# Side-chain edits in a nanobody against a four-helix bundle protein

## The target and its site

The target is a four-helix bundle protein from Bacillota, possibly one domain of a larger chain. Its site is a mostly helical surface where a hydrophobic patch is bordered by charged residues, including a lysine-rich helix end.

Target sequence: MKENILIDKSIAFAARIINLHRYLIKTKKETIISKQIVRSGTSIGANINEANYGQSKADFVSKMHIALKETSETEYWLKLLTMSEYITEDMGQSLLKDCLEIKRILISTINTAKENNHA

Starting nanobody (VHH) sequence: QVQLVESGGGMVQPGGSLRLSCAASGFTFSSYFMSWVRRAPGKGPEWVSTISEDGSFTNYADSVKGRFTISRDNAKNTLYLQMNSLKPEDTALYYCAATGPSFRDEHWGQGTQVTVSS

The two are predicted to dock like this:
Amino acid sequence: MKENILIDKSIAFAARIINLHRYLIKTKKETIISKQIVRSGTSIGANINEANYGQSKADFVSKMHIALKETSETEYWLKLLTMSEYITEDMGQSLLKDCLEIKRILISTINTAKENNHA
Amino acid sequence: QVQLVESGGGMVQPGGSLRLSCAASGFTFSSYFMSWVRRAPGKGPEWVSTISEDGSFTNYADSVKGRFTISRDNAKNTLYLQMNSLKPEDTALYYCAATGPSFRDEHWGQGTQVTVSS
């Protein structure tokens, strides 16, 4: 259940990031931060999906930590794009809302996996 | 409901000109960045040009720079492509595409045919 929600949200967010990448390179001619954010923003869902095929709980937790790292990096790039005015405050806040929601679910998922390990 | 309807295609000789239009409805046109994409027979889609929401930024593929001009009229909800000095290589089905400010929506028209031949 929680993992299905995380997969769905991370795929939808990746699609938003791909559209943002096109906007930055084609409309704003911004090619440096855009490369970083497309890599980090699409890697979130890739690591979540890979975690579902892991062979151990340790593999699962490891992949979820990588996804969390990529989510935090993407958060940073979104803030920079907004501060530098490549995207509007409204655009940035909308993307950041989805990014932070994924971040909260990832933290909860990791904590639950560690707690079940102690039971 | 979202609609994008392209028009203005047709047959023209090399060196000629055409002006394409894309009429938009069902969304806030002035909030969307707009693109032209073309598909030549037997080929995949090729990006042609993009214009920002207020028209302040434009960008073109190298193959059309200096010959094509993208513009928009936000009061009329219409996107344009002025195509000058047309070449046989410009023969394609031309689509307009719209991407919204949330980066969730991407909408496409049905396309208008441009044929450049003797």
């Amino acid at each position: 259940m929680k993992e299905n929600i995380l997969i769905d949200k991370s795929i939808a967010f990746a699609a938003r990031i791909i559209n943002l990448h096109r906007y930055l390179i084609k409309t704003k001619k911004e090619t440096i931060i855009s490369k970083q954010i497309v890599r980090s923003g699409t890697s979130i869902g890739a690591n979540i999906n890979e975690a579902n095929y892991g062979q151990s709980k340790a593999d699962f937790v490891s992949k979820m930590h990588i996804a969390l790292k990529e989510t935090s990096e993407t958060e940073y790039w979104l803030k920079l794009l907004t501060m530098s005015e490549y995207i509007t405050e409204d655009m940035g806040q909308s993307l950041l809302k989805d990014c932070l929601e994924i971040k909260r679910i990832l933290i909860s998922t990791i904590n639950t996996a560690k707690e079940n390990n102690h039971a | 409901q979202v609609q994008l309807v392209e028009s203005g295609g047709g047959m023209v000789q090399p060196g000629g000109s055409l002006r394409l239009s894309c009429a938009a409805s069902g969304f806030t046109f002035s909030s969307y960045f707009m693109s032209w994409v073309r598909r030549a027979p037997g080929k995949g889609p090729e990006w042609v040009s993009t214009i920002s929401e207020d028209g302040s930024f434009t960008n073109y593929a190298d193959s059309v720079k200096g010959r094509f001009t993208i513009s928009r009229d936000n009061a009329k909800n219409t996107l344009y492509l002025q195509m000058n000095s047309l070449k046989p290589e410009d023969t394609a089905l031309y689509y307009c595409a719209a991407t919204g400010p949330s980066f969730r929506d991407e909408h496409w028209g049905q396309g208008t045919q441009v044929t450049v031949s003797s």

The structures and binding outcomes described here all come from computational prediction, not measurement. Residues are numbered sequentially along each chain, without an antibody numbering scheme.

In the starting design, the binder's CDR3 sets F103 against target R16, N19, L20, Y23, M91 and L95, while its R104 and E106 form salt bridges with target D98 and R22, respectively. Binder F33 in CDR1 and E53 in CDR2 meet target Y23. Framework W47 and CDR2 residues T50, F57 and N59 face the target's K26 to K29 stretch.

## The CDR3 arginine and the contacts around target K26

The first design carries R104->P in CDR3 and is predicted to bind far more weakly than the start. The arginine forms a salt bridge with target D98 and lies against target R16, despite their shared positive charge. With proline, no reliable binding pose emerges. Losing the salt bridge is a plausible cause, and proline may also constrain the loop.

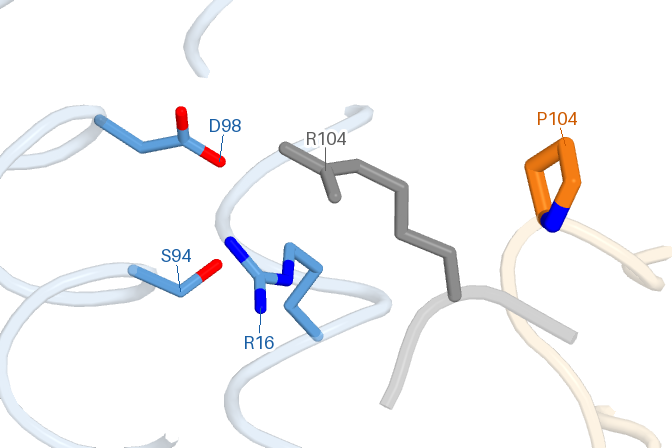
Binder edit R104->P, with the old side chain in gray, the new one in orange, and target R16, S94 and D98 in blue. In every panel, a dashed line is a polar contact in that particular model; only those that persist from model to model count as bonds in the text.

The CDR2 edit N59->Q leaves predicted binding about the same. Asparagine hydrogen bonds to the backbone of target K26 and touches target K29. The longer glutamine instead rests against K26, and binder F57 loses its contact with target K28. The rearrangement brings no evident advantage, and N59 stays.

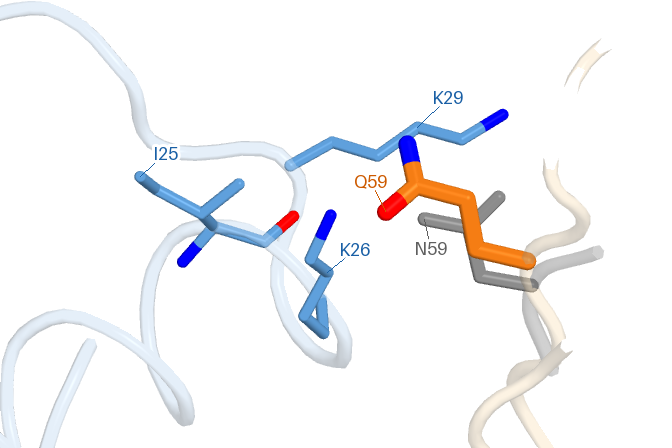
Binder edit N59->Q beside target I25, K26 and K29.

With R104->H, the nanobody is predicted to bind far more weakly than the start. It cannot be placed confidently on the target. Histidine is shorter than arginine and mostly uncharged at neutral pH, so it probably cannot replace the salt bridge to target D98.

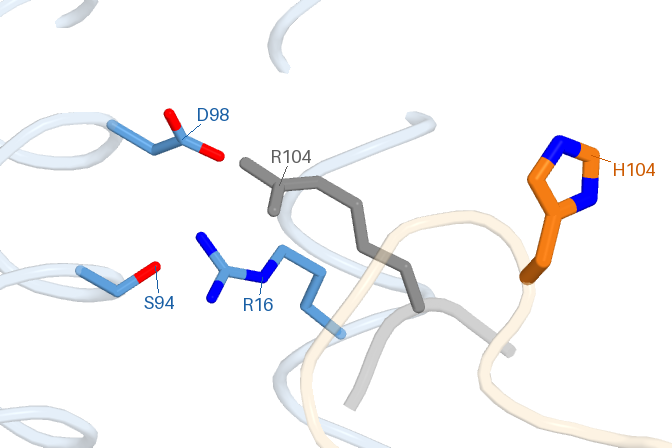
Binder edit R104->H, laid onto the earlier design's pose, with target R16, S94 and D98.

A design with T50->D in CDR2 is predicted to bind much more weakly. Threonine sits against target K26, whereas the aspartate design has no dependable pose. An acid near a lysine might seem attractive, but a carboxylate is costly to strip of water, and this position may not offer the geometry for a compensating salt bridge.

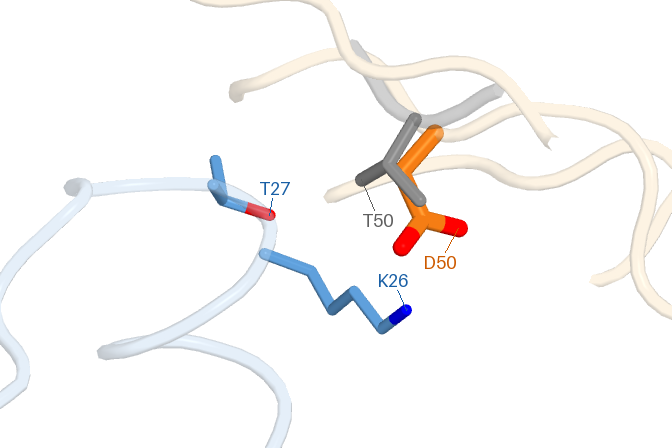
Binder edit T50->D with target K26 and T27.

At the same position, T50->S gives a design predicted to bind more tightly than the start. Serine keeps the contact with target K26 and adds one with target T27. It retains threonine's hydroxyl but lacks the methyl group, which may let the helix end settle closer without introducing a charge. S50 is carried forward in the best design so far.

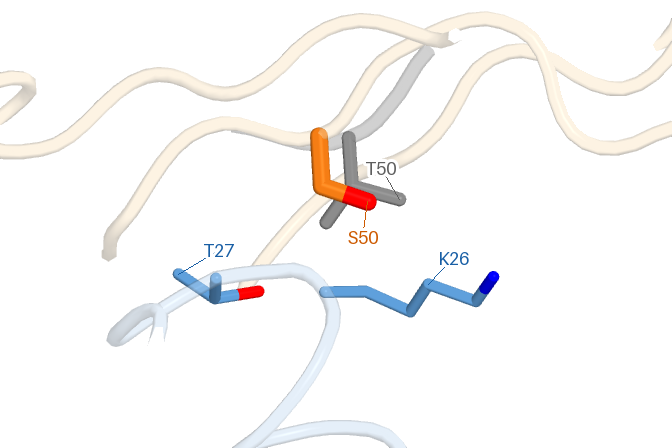
Binder edit T50->S with target K26 and T27.

## The CDR3 backbone and the CDR2 surface

Adding S102->T in CDR3 makes no appreciable difference to predicted binding. Both serine and threonine hydrogen bond to target R16 through their own backbone, so the extra methyl group appears to have little role. The edit is not kept.

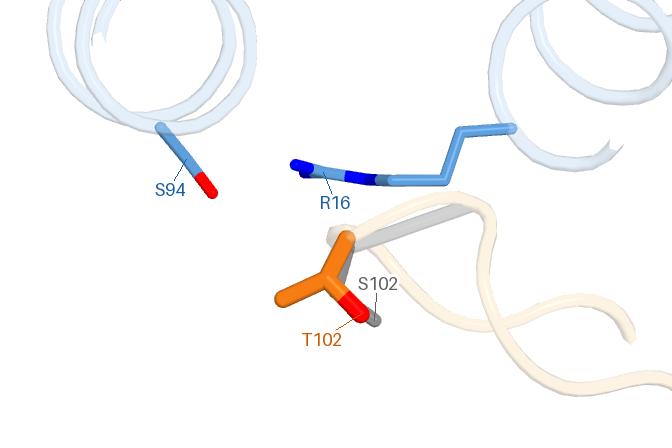
Binder edit S102->T near target R16 and S94.

The E53->M design is predicted to bind far more weakly than the best design so far. In that parent, the CDR2 glutamate only grazes target Y23 and M91, and methionine replaces it with packing against M91. These contacts do not explain so large a loss. One possibility is that the negative charge suits a site with many basic residues.

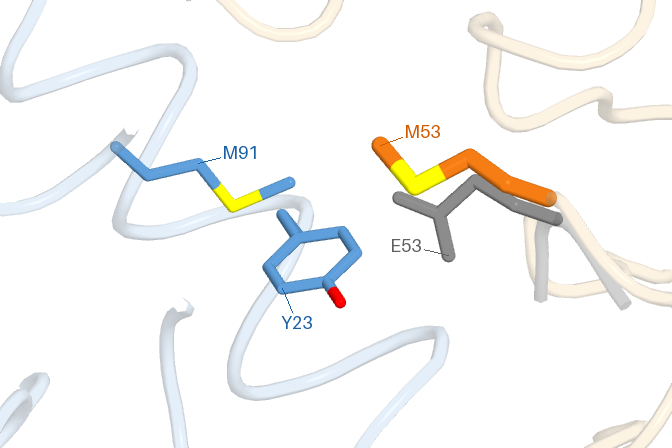
Binder edit E53->M facing target Y23 and M91.

With N59->K, the binder is predicted to bind more weakly. Asparagine hydrogen bonds to the backbone of target K26 and touches K26 and K29. Lysine still touches K26, but shifts the hydrogen bond to the backbone of target I25 and loses K29, while binder F33 gains a contact with target T27. A positive charge beside the target's lysines may outweigh the new contacts.

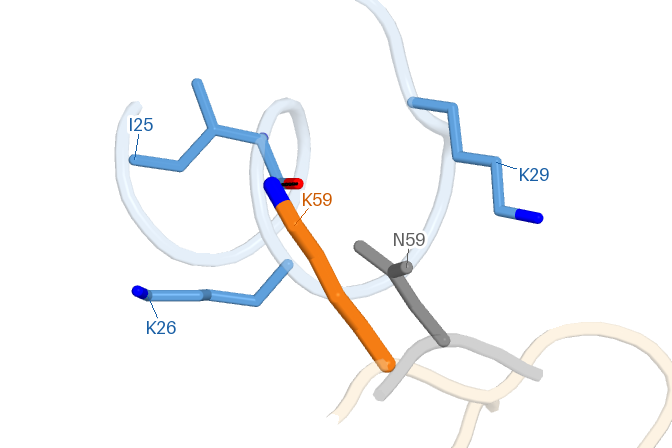
Binder edit N59->K beside target I25, K26 and K29.

Predicted binding is essentially unchanged by F57->Y in CDR2. Either ring lies against target K28, as aromatic groups often do along a lysine's hydrocarbon chain. The added hydroxyl finds no hydrogen-bond partner on the target, and F57 is retained.

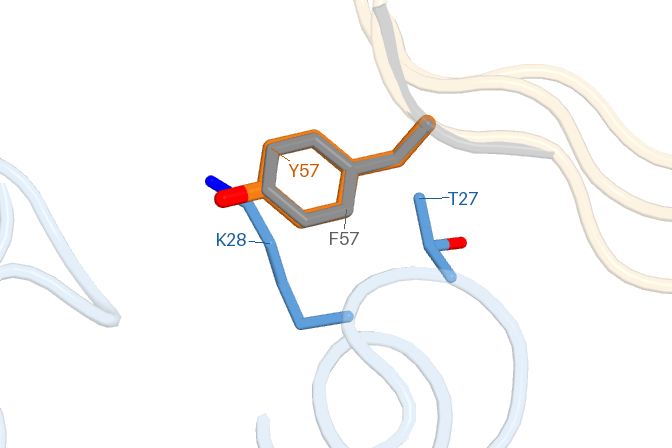
Binder edit F57->Y with target T27 and K28.

## CDR3 beside target R16 and D98

The design carrying R104->L is predicted to bind far more weakly than the best design so far. Arginine both packs against target R16 and pairs with target D98, but with leucine the pose becomes uncertain. Leucine offers hydrocarbon surface without charge, which suggests that nonpolar bulk alone is insufficient here.

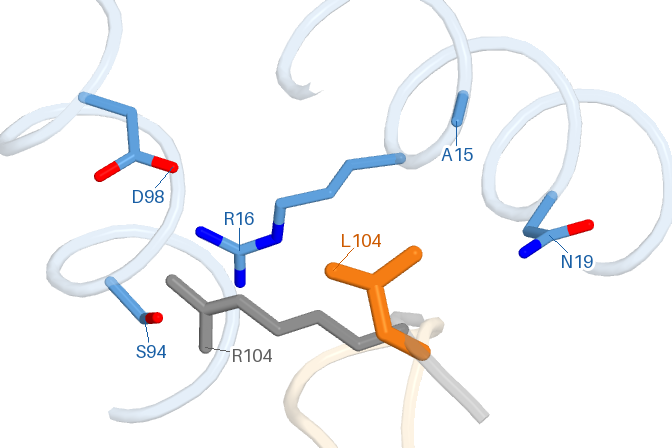
Binder edit R104->L among target A15, R16, N19, S94 and D98.

R104->P, now made alongside S50, again yields a design predicted to bind far more weakly. As before, the side chain that pairs with target D98 is gone and no trustworthy pose results. The serine in CDR2 evidently does not offset this change in CDR3.

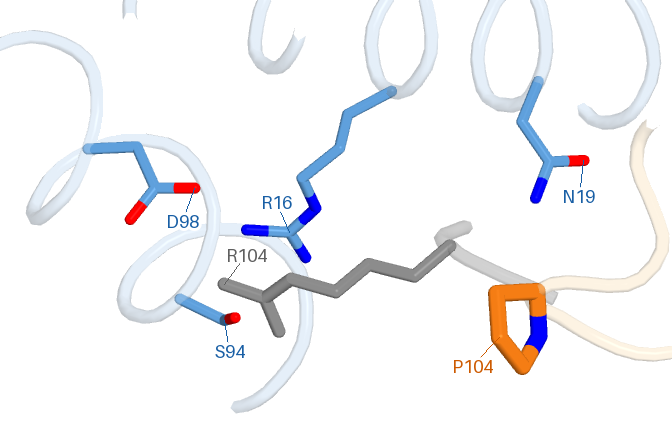
Binder edit R104->P with target R16, N19, S94 and D98.

After R104->T, the nanobody is predicted to bind much more weakly. Threonine still touches target R16 and removes the close approach of two positive charges, but it makes no salt bridge with target D98. Together with the proline, histidine and leucine designs, this suggests that reaching D98 is worth more than relieving repulsion from R16.

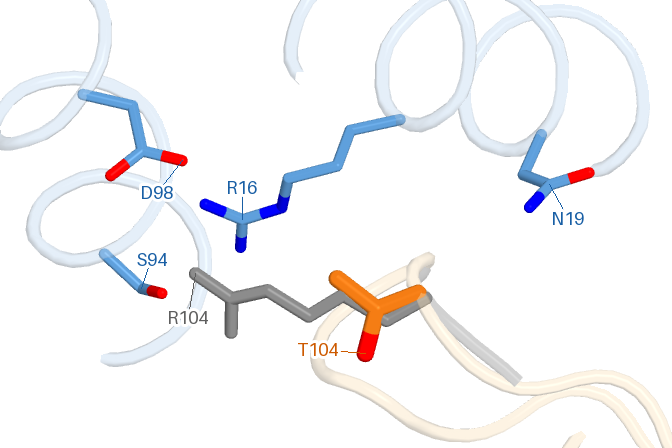
Binder edit R104->T with target R16, N19, S94 and D98.

The nearby edit S102->E is predicted to leave binding about where it is. Glutamate preserves the backbone hydrogen bond to target R16 and adds a salt bridge to R16 and a hydrogen bond to target S94. The cost of desolvating and ordering a flexible, charged side chain may cancel these gains. S102 stays.

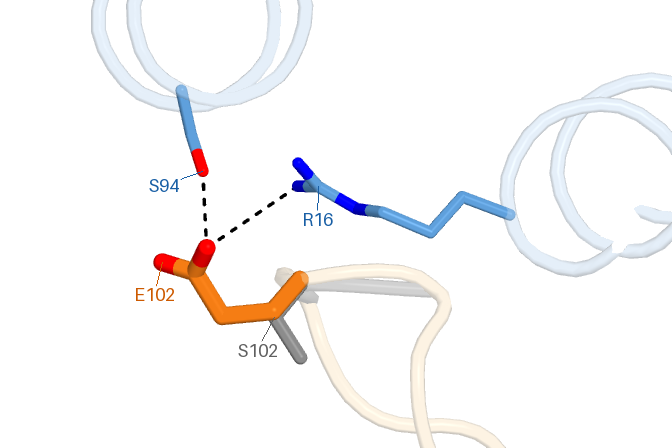
Binder edit S102->E near target R16 and S94.

## CDR1 and CDR2 along target Y23 to K28

A design with F57->W is predicted to bind more weakly than the best design so far. Phenylalanine touches target K28 in this parent, and tryptophan touches both T27 and K28. The broader contact does not account for the outcome, although the larger ring may be harder to accommodate than phenylalanine or tyrosine.

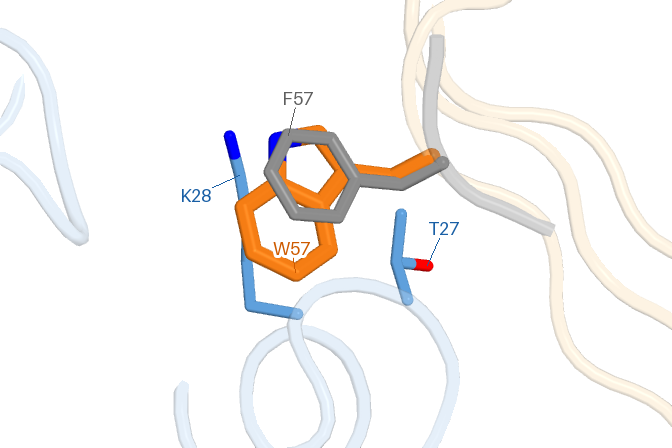
Binder edit F57->W with target T27 and K28.

The CDR1 edit F33->D produces a design predicted to bind more tightly. Phenylalanine rests against target Y23. Aspartate keeps that contact and also touches target T27 and hydrogen bonds to it, while binder P101 gains a contact with target M91. A short hydrogen-bond acceptor may fit better here than a ring, and its charge may complement the nearby target lysines. D33 joins S50 in the best design so far.

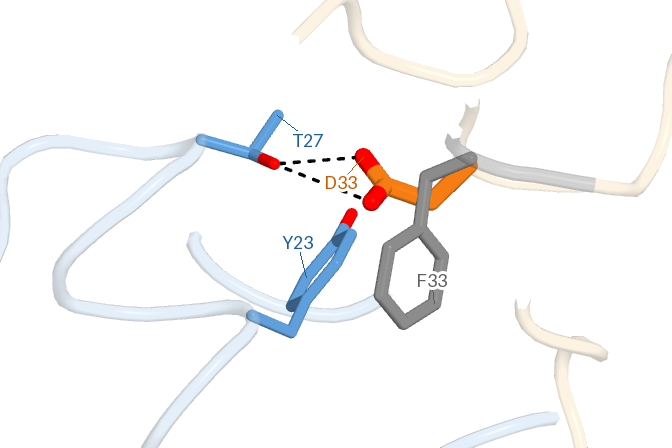
Binder edit F33->D beside target Y23 and T27.

On this background, the E53->L design is predicted to bind far more weakly. In the parent, glutamate hydrogen bonds to target Y23 and packs against Y23 and M91; with leucine, the complex has no well-defined pose. Both leucine and methionine remove the carboxylate, so the position seems to need polarity or negative charge despite its partly hydrophobic neighbours.

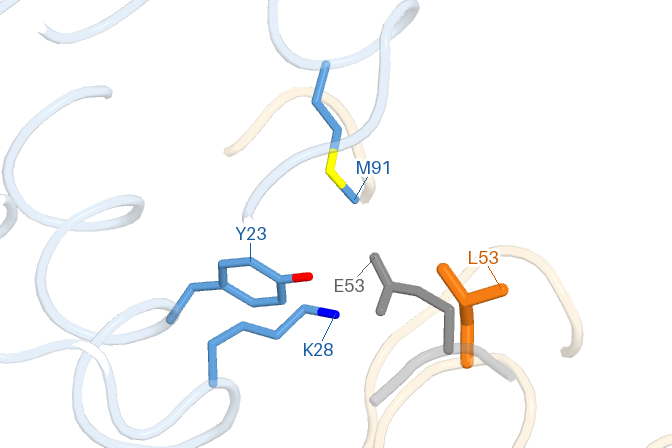
Binder edit E53->L with target Y23, K28 and M91.

F57->Y, made this time with D33 present, again has little effect on predicted binding. Phenylalanine now contacts both target T27 and K28, and tyrosine does the same. The hydroxyl appears to be tolerated in both backgrounds without adding anything, and the edit is not kept.

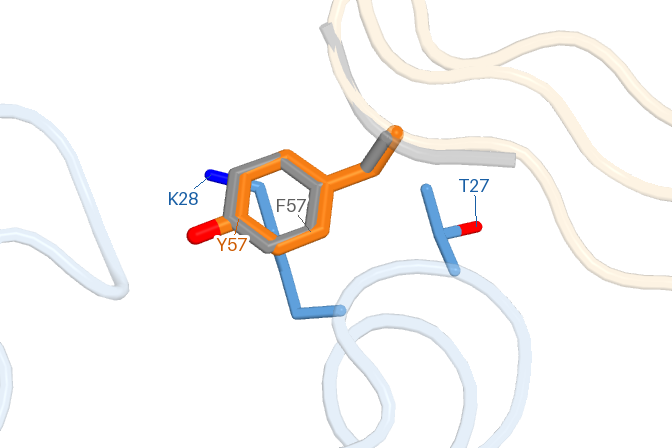
Binder edit F57->Y beside target T27 and K28.

## CDR3 on the hydrophobic patch

With F103->Y, the design is predicted to bind far more weakly than the best design so far. Phenylalanine nestles among target R16, N19, L20, Y23, M91 and L95, and its backbone hydrogen bonds to N19. The tyrosine design cannot be positioned reliably. This largely nonpolar pocket probably lacks the room or a polar partner for an added hydroxyl.

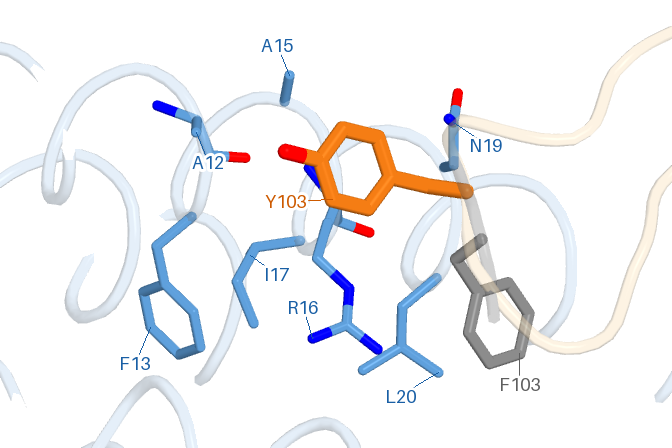
Binder edit F103->Y, laid onto the earlier design's pose, with target residues including R16, N19 and L20.

## The whole interface

The best design overall carries F33->D/T50->S. It is predicted to bind far more tightly than the start, and its interface is modelled with confidence.

Final sequence: QVQLVESGGGMVQPGGSLRLSCAASGFTFSSYDMSWVRRAPGKGPEWVSSISEDGSFTNYADSVKGRFTISRDNAKNTLYLQMNSLKPEDTALYYCAATGPSFRDEHWGQGTQVTVSS

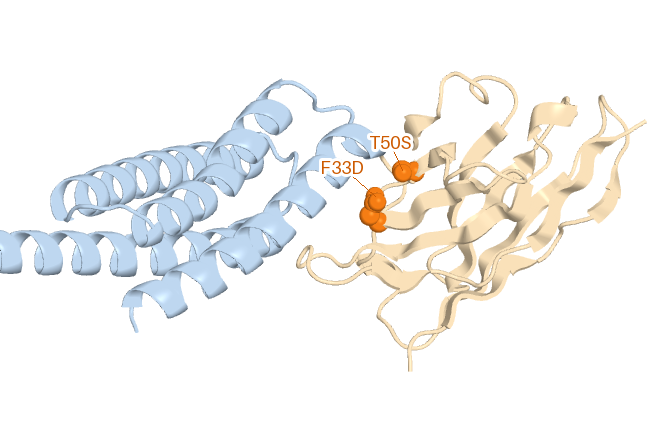
The final complex, with the target in pale blue, the binder in pale orange and the side chains from F33->D/T50->S as orange spheres.

The predictions favor a binder whose CDR3 places phenylalanine at position 103 against target L20, Y23, M91 and L95, and arginine at 104 within reach of target D98. They also favor glutamate at binder position 53, beside target Y23 and M91. Near target T27, small side chains are preferred: a hydrogen-bonding aspartate at binder position 33 and a neutral serine at 50.

Along the target's K26 to K29 stretch, the predictions favor a single aromatic ring at binder position 57 and a neutral amide at 59. Framework W47 and the backbone of binder T58 also contact this stretch, although no edit tests them. Binder position 102 bonds through its backbone and accepts serine, threonine or glutamate.

The binder edits to avoid, by these predictions, are replacing R104, adding a hydroxyl to F103, and placing a hydrophobic residue at 53, aspartate at 50, tryptophan at 57 or lysine at 59. Although the site is rich in basic residues, an added acid is favored at 33, makes little difference at 102 and is strongly disfavored at 50, so local fit appears to matter more than overall charge.